The target was a bacterial glutaredoxin.

Target sequence: MKKVTVYTMNCCPYCTAAKKLLQQKGLTFEEVLVAEDDDATWKRLEKETGFKSMPQIFIGEKFVGGYTELARLDQSGELDELVK

Starting antibody Fv, with each chain numbered sequentially: VH: QVQLVQSGAEVKKPGSSVKVSCKASGYSFTNDIMHWVRQAPGQGLEWMGWIYVWDGDTQYNEKFKGRVTITADKSTSTAYMELSSLRSEDTAVYYCARNDGSEMYWGQGTTVTVSS VL: DIQMTQSPSSLSASVGDRVTITCKASQNIRSQLAWYQQKPGKAPKSLISSADNLQSGVPSRFSGSGSGTDFTLTISSLQPEDFATYFCQQKFNDSPTFGQGTKVEIK

Folding the sequences together gives this model.
Amino acid sequence: MKKVTVYTMNCCPYCTAAKKLLQQKGLTFEEVLVAEDDDATWKRLEKETGFKSMPQIFIGEKFVGGYTELARLDQSGELDELVK
Amino acid sequence: QVQLVQSGAEVKKPGSSVKVSCKASGYSFTNDIMHWVRQAPGQGLEWMGWIYVWDGDTQYNEKFKGRVTITADKSTSTAYMELSSLRSEDTAVYYCARNDGSEMYWGQGTTVTVSS
Amino acid sequence: DIQMTQSPSSLSASVGDRVTITCKASQNIRSQLAWYQQKPGKAPKSLISSADNLQSGVPSRFSGSGSGTDFTLTISSLQPEDFATYFCQQKFNDSPTFGQGTKVEIK
């Protein structure tokens, strides 16, 4: 099983939704909570992924997107394949 | 493909309650968040609250806390917003809206008129 | 709550004009800002997410910029269908709020 990593922020409903979706699928994940004023981490993530919002979700080394992309992968059955 | 279809217009007396429905299709309703937003005549948009449908977790705008209740029925893919103790200033168009993290999809709106 | 203040409240413009609308947040919201267009009697329509990310199907004459507290929506060459009210919204926290709106009217 590949490691799932979820970068989150405080007071983030879609961060909560992403974690709940993974939990409902029985998938373990590491949460990395990014402080609102942690400019370096926010900028590094944007440079790596092109995304400016949270959550940012990785399966192994692969960036898969935010909540919308995770939900779509789950709905298509691709999420189960990606974590293998 | 995402469609949010709301219940019809309502005329209410002050002090009563209104319950607006929002039927969703075209996405995974149960694993998503539904927002409620209102707009008084000639005014801006005002966020009322949201619900995470799966577990019923809610967050409300403090302005409406104590008067607003947001619920969802997973079996019918329908969200509800109930506003109690209606006042004339609650006259507005009420929208349900789904935010998929990047885009907001809106219902057609439900006009609620509060008058004596 | 995070307050969102738009400027101007209204403006008059001609077809072909460059239109600039600003939105100011009461605190740092990074890039967690969306822009919407609303025509009379209609629900709002998404234009821009994450401050500068143009939504699918939105004409390229629309653009967004800014981060932190100061944000701008620009229409490079106003078209007849662009006469509408525009709203910003912060999505930084679990209690999202809207700006008061900017009405763009025909001159």
């Amino acid at each position: 099983m590949k490691k799932v990593t979820v970068y989150t922020m405080n007071c983030c409903p879609y961060c909560t939704a992403a974690k709940k979706l993974l939990q409902q699928k029985g998938l373990t994940f590491e949460e990395v909570l990014v402080a609102e004023d942690d400019d370096a981490t926010w900028k590094r993530l944007e440079k790596e992924t092109g995304f400016k919002s949270m959550p940012q979700i990785f399966i192994g080394e692969k960036f898969v997107g935010g909540y919308t992309e995770l939900a779509r992968l789950d709905q298509s059955g691709e999420l189960d394949e990606l974590v293998k | 493909q995402v469609q949010l279809v709301q219940s019809g217009a309502e005329v209410k007396k002050p002090g009563s309650s209104v319950k607006v429905s929002c039927k969703a299709s075209g996405y995974s309703f149960t694993n998503d968040i539904m927002h409620w937003v209102r707009q008084a005549p000639g005014q801006g948009l005002e966020w009322m609250g949201w619900i995470y449908v799966w577990d019923g977790d809610t967050q409300y705008n403090e302005k409406f806390k104590g008067r607003v209740t947001i619920t969802a029925d997973k079996s019918t893919s329908t969200a509800y917003m109930e506003l109690s103790s209606l006042r004339s200033e609650d006259t507005a168009v009420y929208y349900c809206a789904r935010n998929d993290g990047s885009e907001m999809y809106w219902g057609q709106g439900t006009t609620v008129t509060v008058s004596s | 709550d995070i307050q969102m203040t738009q400027s101007p409240s209204s403006l008059s413009a001609s077809v072909g004009d460059r239109v600039t609308i600003t939105c100011k947040a009461s605190q740092n919201i990074r890039s967690q800002l969306a822009w919407y267009q609303q025509k009379p009697g209609k629900a709002p329509k998404s234009l821009i997410s994450s401050a500068d990310n143009l939504q699918s199907g939105v004409p390229s004459r629309f653009s967004g910029s800014g981060s932190g507290t100061d944000f701008t929506l620009t229409i490079s060459s106003l078209q007849p269908e662009d006469f509408a009210t525009y709203f910003c919204q912060q999505k930084f926290n679990d209690s999202p709020t809207f700006g008061q709106g900017t009405k763009v009217e025909i001159k």

All structures were computed, and every effect on binding was judged from a model's assessment of the interface rather than measured.

The first variant, light-chain S95T, was predicted to bind about as well as the starting design, which remained the reference. Neither serine nor threonine made a steady contact with the target from this CDR-L3 position, so the added methyl group had little to act on.

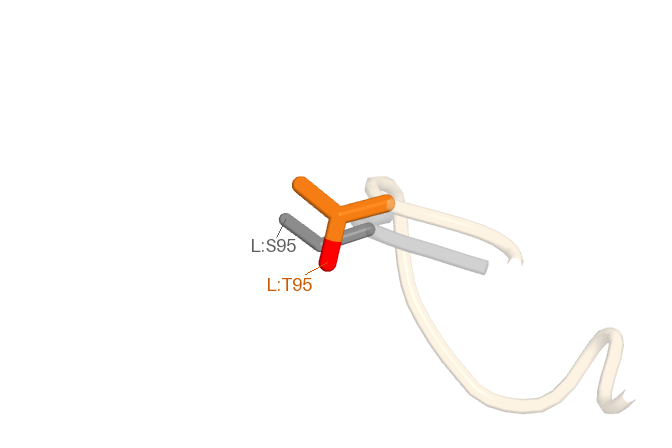
Light-chain S95T, with no target residue near enough to be drawn; close-ups show the old side chain in gray, the new one in orange and target residues in blue. In every panel, a dashed line is a polar contact in that particular model; the text counts only contacts that most of the models share.

Light-chain D52L was predicted to bind far worse and was discarded. The CDR-L2 aspartate had formed a salt bridge with target K52, which leucine, though similar in size, cannot do. The variant could not be placed reliably on the target, so its contacts were unknown, but loss of the charge pair was a likely cause.

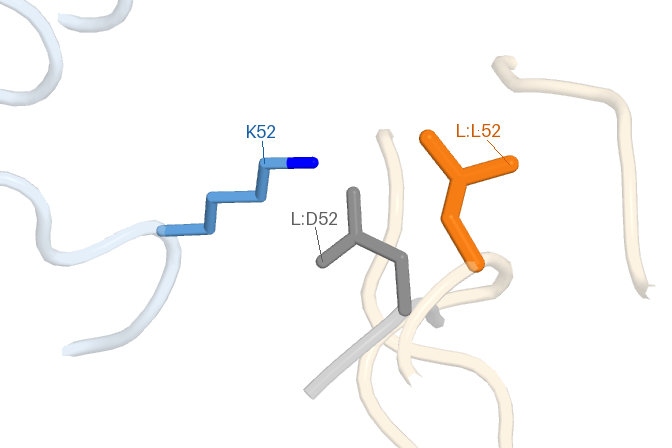
Light-chain D52L beside target K52.

Heavy-chain N31D/Y52L with light-chain R30N also gave far worse predicted binding, again without a dependable model of the complex. In the reference, heavy-chain N31 made a backbone hydrogen bond to target Y67, and heavy-chain Y52 lay against target A17 and K20. Light-chain R30 paired with target D39, hydrogen bonded to the backbone of E36 and rested on W42. The variant added a negative charge, removed an aromatic ring and shortened and neutralized a basic side chain, and these effects could not be separated.

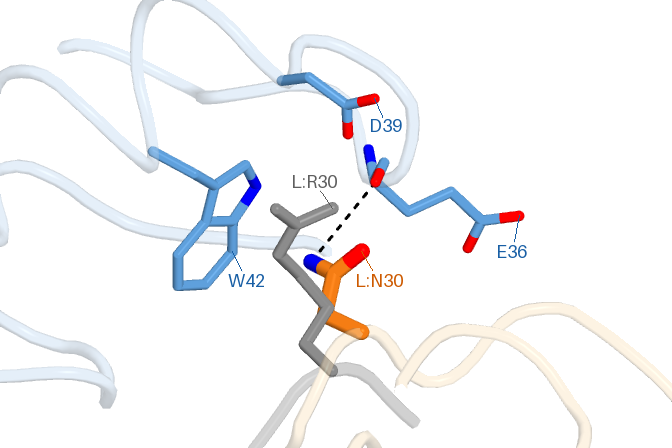
Light-chain R30N with target E36, D39 and W42.

The next variant combined heavy-chain D55E/D100E with light-chain D52Y and was predicted to bind far worse. Heavy-chain D55 had formed a salt bridge with target K20, and heavy-chain D100 had contacted target T68, including through a backbone hydrogen bond. Both glutamates kept the charge at greater length, whereas the tyrosine removed the light-chain partner of target K52. That loss echoed light-chain D52L, but with no reliable placement and several changes at once, the cause stayed uncertain.

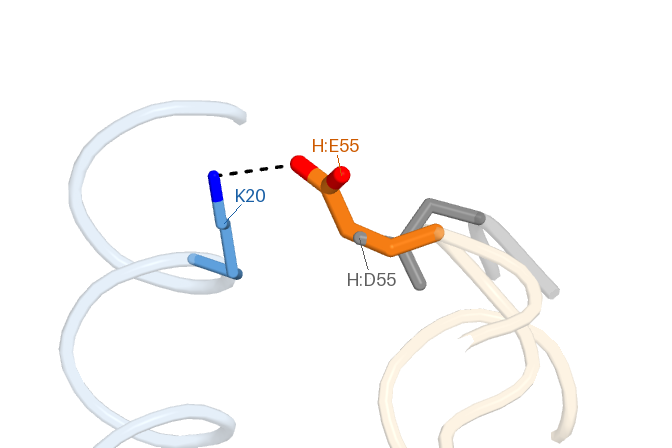
Heavy-chain D55E beside target K20.

Predicted binding was worse for heavy-chain D100S with light-chain S31D/D94G, and the starting design stayed the reference. The substitutions shortened the residue facing target T68 and put an acid where light-chain S31 had touched target K52. They also removed the side chain of light-chain D94, which had lain against target C11 and P13 and made a backbone-to-backbone hydrogen bond with C11. Glycine could in principle keep that bond but might loosen the loop. The model settled on no trustworthy arrangement, and no single substitution could be blamed.

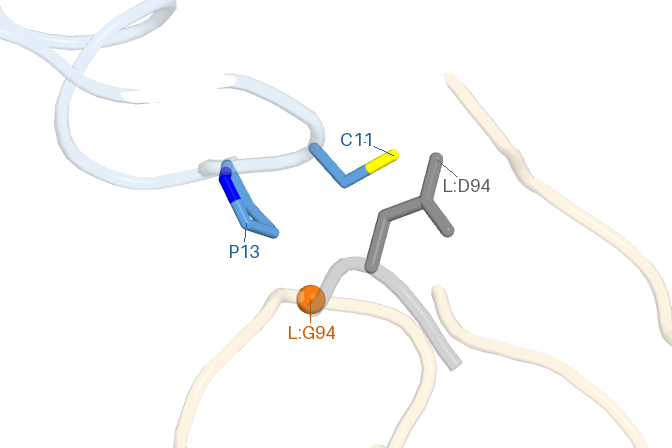
Light-chain D94G with target C11 and P13.

Light-chain R30K left predicted binding essentially unchanged and was not adopted. In CDR-L1, lysine reproduced the arginine's salt bridge with target D39, its hydrogen bond to the E36 backbone and its contact with W42. A long, positively charged side chain therefore seemed sufficient here, with no particular need for the guanidinium group.

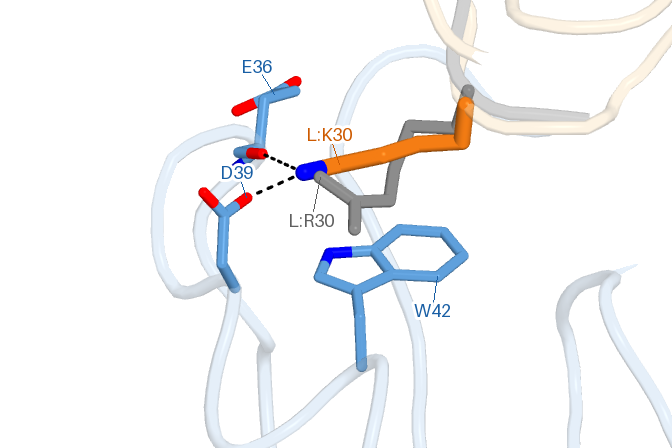
Light-chain R30K with target E36, D39 and W42.

With light-chain N93D, binding was again predicted to be about the same, and the reference was retained. Asparagine and aspartate, nearly identical in shape, both only grazed target C11 and P13. The new charge found no partner on the target from this part of CDR-L3.

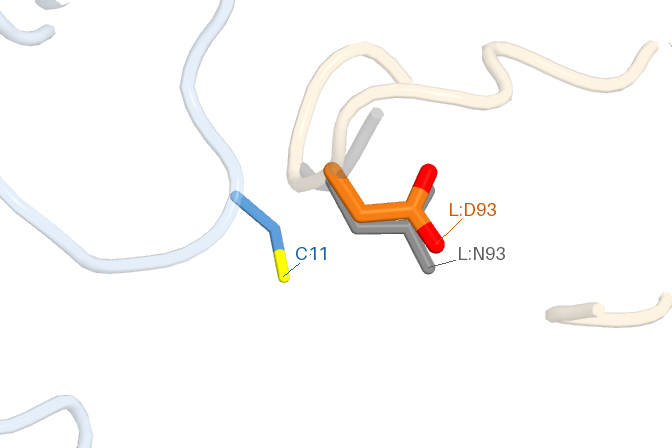
Light-chain N93D near target C11.

Heavy-chain D57E made no appreciable difference to predicted binding and was not kept. The longer CDR-H2 side chain turned a marginal contact with target K20 into a salt bridge. That lysine was already paired with heavy-chain D55 in the reference, which may explain why another acidic partner added little.

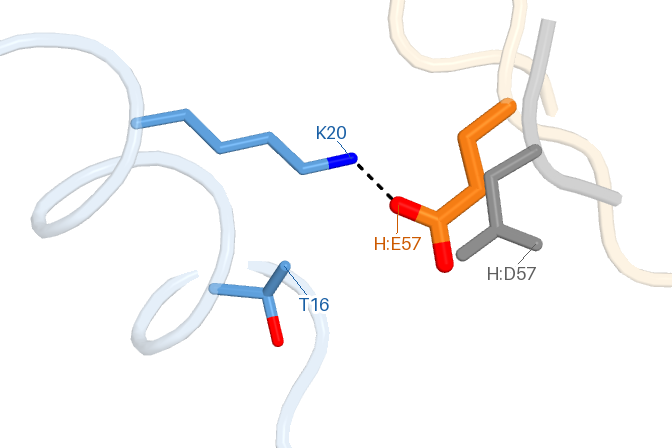
Heavy-chain D57E with target T16 and K20.

Heavy-chain W50F was predicted to bind better and became the reference. Both aromatic residues lay against target P13, but the neighboring CDR-H2 contacts shifted. Heavy-chain Y52 moved from target A17 and K20 to P13 and T16, while heavy-chain W54 exchanged target Q24 for T16. The smaller ring may have let the loop settle more closely around the proline while still offering it a flat face.

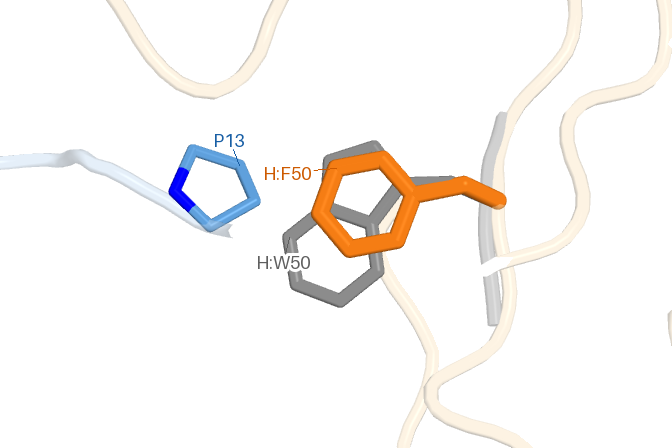
Heavy-chain W50F against target P13.

On this background, light-chain N93G was predicted to bind worse and was dropped. The position itself lost only a faint contact with target P13. However, the adjacent light-chain D94 lost both its backbone hydrogen bond with target C11 and its contact with P13, and a backbone hydrogen bond from light-chain S50 to target K52 disappeared. Since aspartate had been tolerated at position 93, the likely problem was the flexibility of glycine, which could have unsettled CDR-L3.

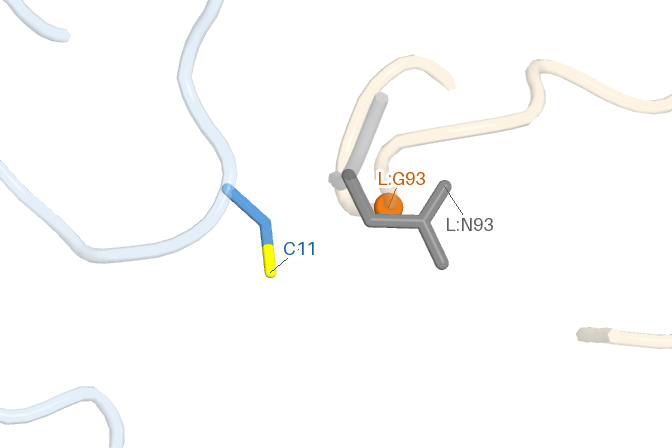
Light-chain N93G near target C11.

Heavy-chain F50L led to far worse predicted binding, so phenylalanine was retained. Leucine still touched target P13, and heavy-chain D55 gained a salt bridge with target K20. Heavy-chain W54, however, left target T16, and the bond from light-chain S50 to target K52 was lost. These changes did not obviously account for so large a decline. Taken together, the residues tried at heavy-chain position 50 suggested that the proline favored an aromatic face, with phenylalanine fitting better than tryptophan.

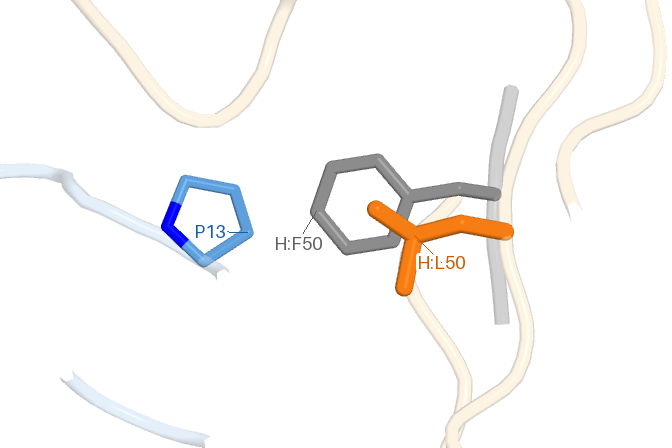
Heavy-chain F50L against target P13.

Heavy-chain D100I/G101F with light-chain N93G was predicted to bind far worse and was set aside. In CDR-H3, I100 still touched target T68 but lacked the aspartate's backbone hydrogen bond. F101 reached target F51 and E69, where glycine had only brushed Y14 and T68. Heavy-chain Y52 gained a hydrogen bond to the target P13 backbone and heavy-chain D55 a salt bridge with target K20, while heavy-chain W54 left target T16. The backbone bonds from light-chain D94 to target C11 and light-chain S50 to target K52 were lost, as with N93G alone. The light-chain glycine thus probably contributed, and the heavy-chain pair could not be judged separately.

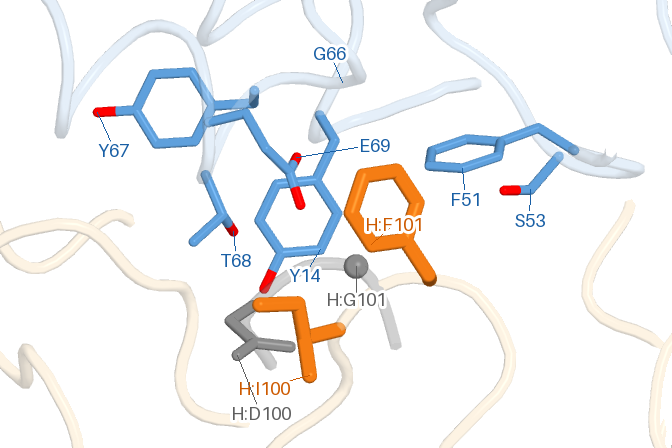
Heavy-chain D100I/G101F with target Y14, F51, S53, G66, Y67, T68 and E69.

Heavy-chain Y52H was predicted to bind worse, leaving the reference unchanged. Tyrosine had covered target P13 and T16, whereas histidine kept only a glancing contact with P13. The smaller, more polar ring apparently could not span this stretch of the target helix.

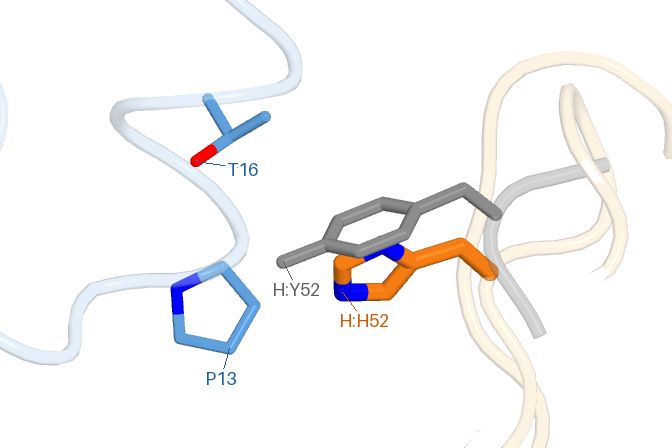
Heavy-chain Y52H with target P13 and T16.

Heavy-chain N99D/D100I/G101F was predicted to bind far better and became the reference. D99 stayed against target Y14 and hydrogen bonded to it, in place of the backbone bond made by N99. I100 kept the contact and backbone bond with target T68, added a backbone-to-backbone bond to it, and reached Y67 and A71. F101 now lay against target Y14 and S53. In CDR-H1, heavy-chain Y27 and S28 gained contacts with target Q75, and heavy-chain N31 with target L21, while heavy-chain W54 lost T16, A17 and K20.

Burial of the larger nonpolar side chains against the target helices was a plausible source of the gain. Yet the same isoleucine and phenylalanine had sat differently, and fared poorly, alongside heavy-chain N99 and light-chain G93. Their value evidently depended on context, and no one substitution could be credited.

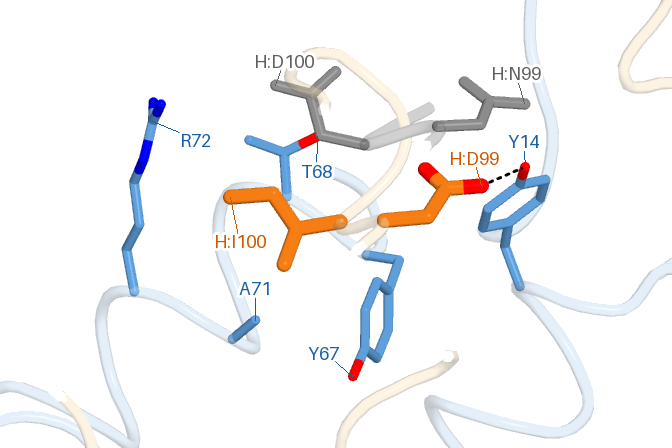
Heavy-chain N99D/D100I with target Y14, Y67, T68, A71 and R72.

Heavy-chain V53I improved predicted binding and was kept. Neither residue made a steady contact with the target from this CDR-H2 position, and the only change seen elsewhere was that light-chain D94 lost its contact with target P13. The contacts did not explain the gain, although isoleucine may have supported the loop from within.

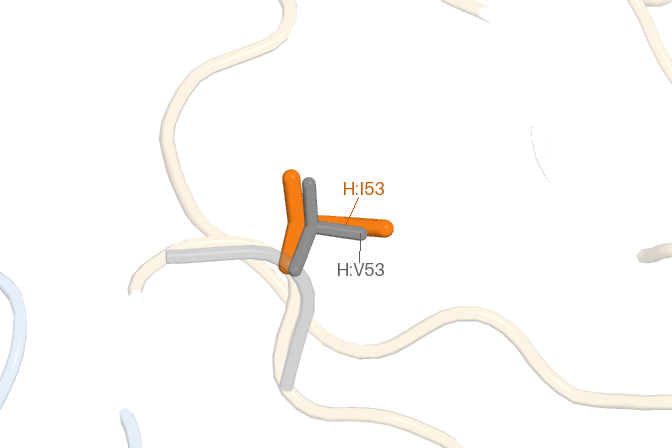
Heavy-chain V53I, with no target residue near enough to be drawn.

This last variant was the best overall. It carried heavy-chain W50F/V53I/N99D/D100I/G101F with an unchanged light chain, had a confidently modelled interface, and was predicted to bind far better than the starting design.

Final sequence: VH: QVQLVQSGAEVKKPGSSVKVSCKASGYSFTNDIMHWVRQAPGQGLEWMGFIYIWDGDTQYNEKFKGRVTITADKSTSTAYMELSSLRSEDTAVYYCARDIFSEMYWGQGTTVTVSS VL: DIQMTQSPSSLSASVGDRVTITCKASQNIRSQLAWYQQKPGKAPKSLISSADNLQSGVPSRFSGSGSGTDFTLTISSLQPEDFATYFCQQKFNDSPTFGQGTKVEIK

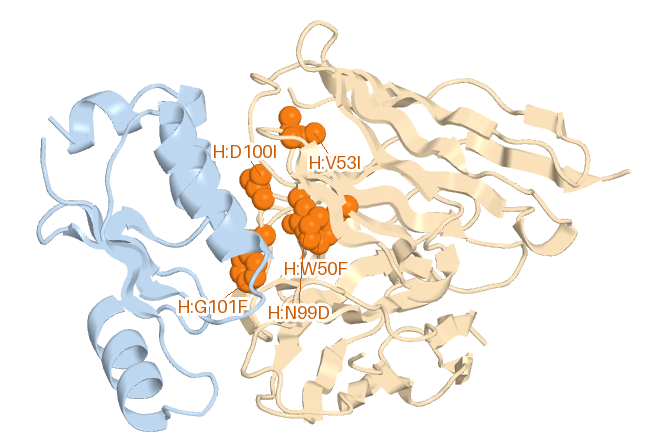
The final complex, with the target in pale blue, the binder in pale orange and side chains that differ from the start as orange spheres.

Overall, the predictions favored aromatic cover for the target helix around P13. Phenylalanine was preferred at heavy-chain position 50, and tyrosine over histidine at heavy-chain position 52, where it finally spanned target P13, T16, A17 and K20. Heavy-chain I33 lay against target P13, Y14 and A17, and isoleucine was favored over valine at heavy-chain position 53 despite its lack of steady target contact. In CDR-H3, heavy-chain D99, I100 and F101 were favored as a set, giving target Y14 a hydrogen-bond partner and an aromatic neighbor and placing a branched nonpolar side chain against Y67, T68 and A71.

Around this core, the favored design matched the target's charges. It placed an acid at light-chain position 52 for target K52 and a long basic residue at light-chain position 30 for target D39, where arginine and lysine served about equally. Heavy-chain D55 and D57 paired with target K20, and heavy-chain E103 with target R72, although lengthening D57 had brought no predicted benefit. The predictions argued against removing the light-chain acid facing target K52, against leucine at heavy-chain position 50, and against glycine at light-chain position 93, next to the backbone hydrogen bond that joined light-chain D94 to target C11.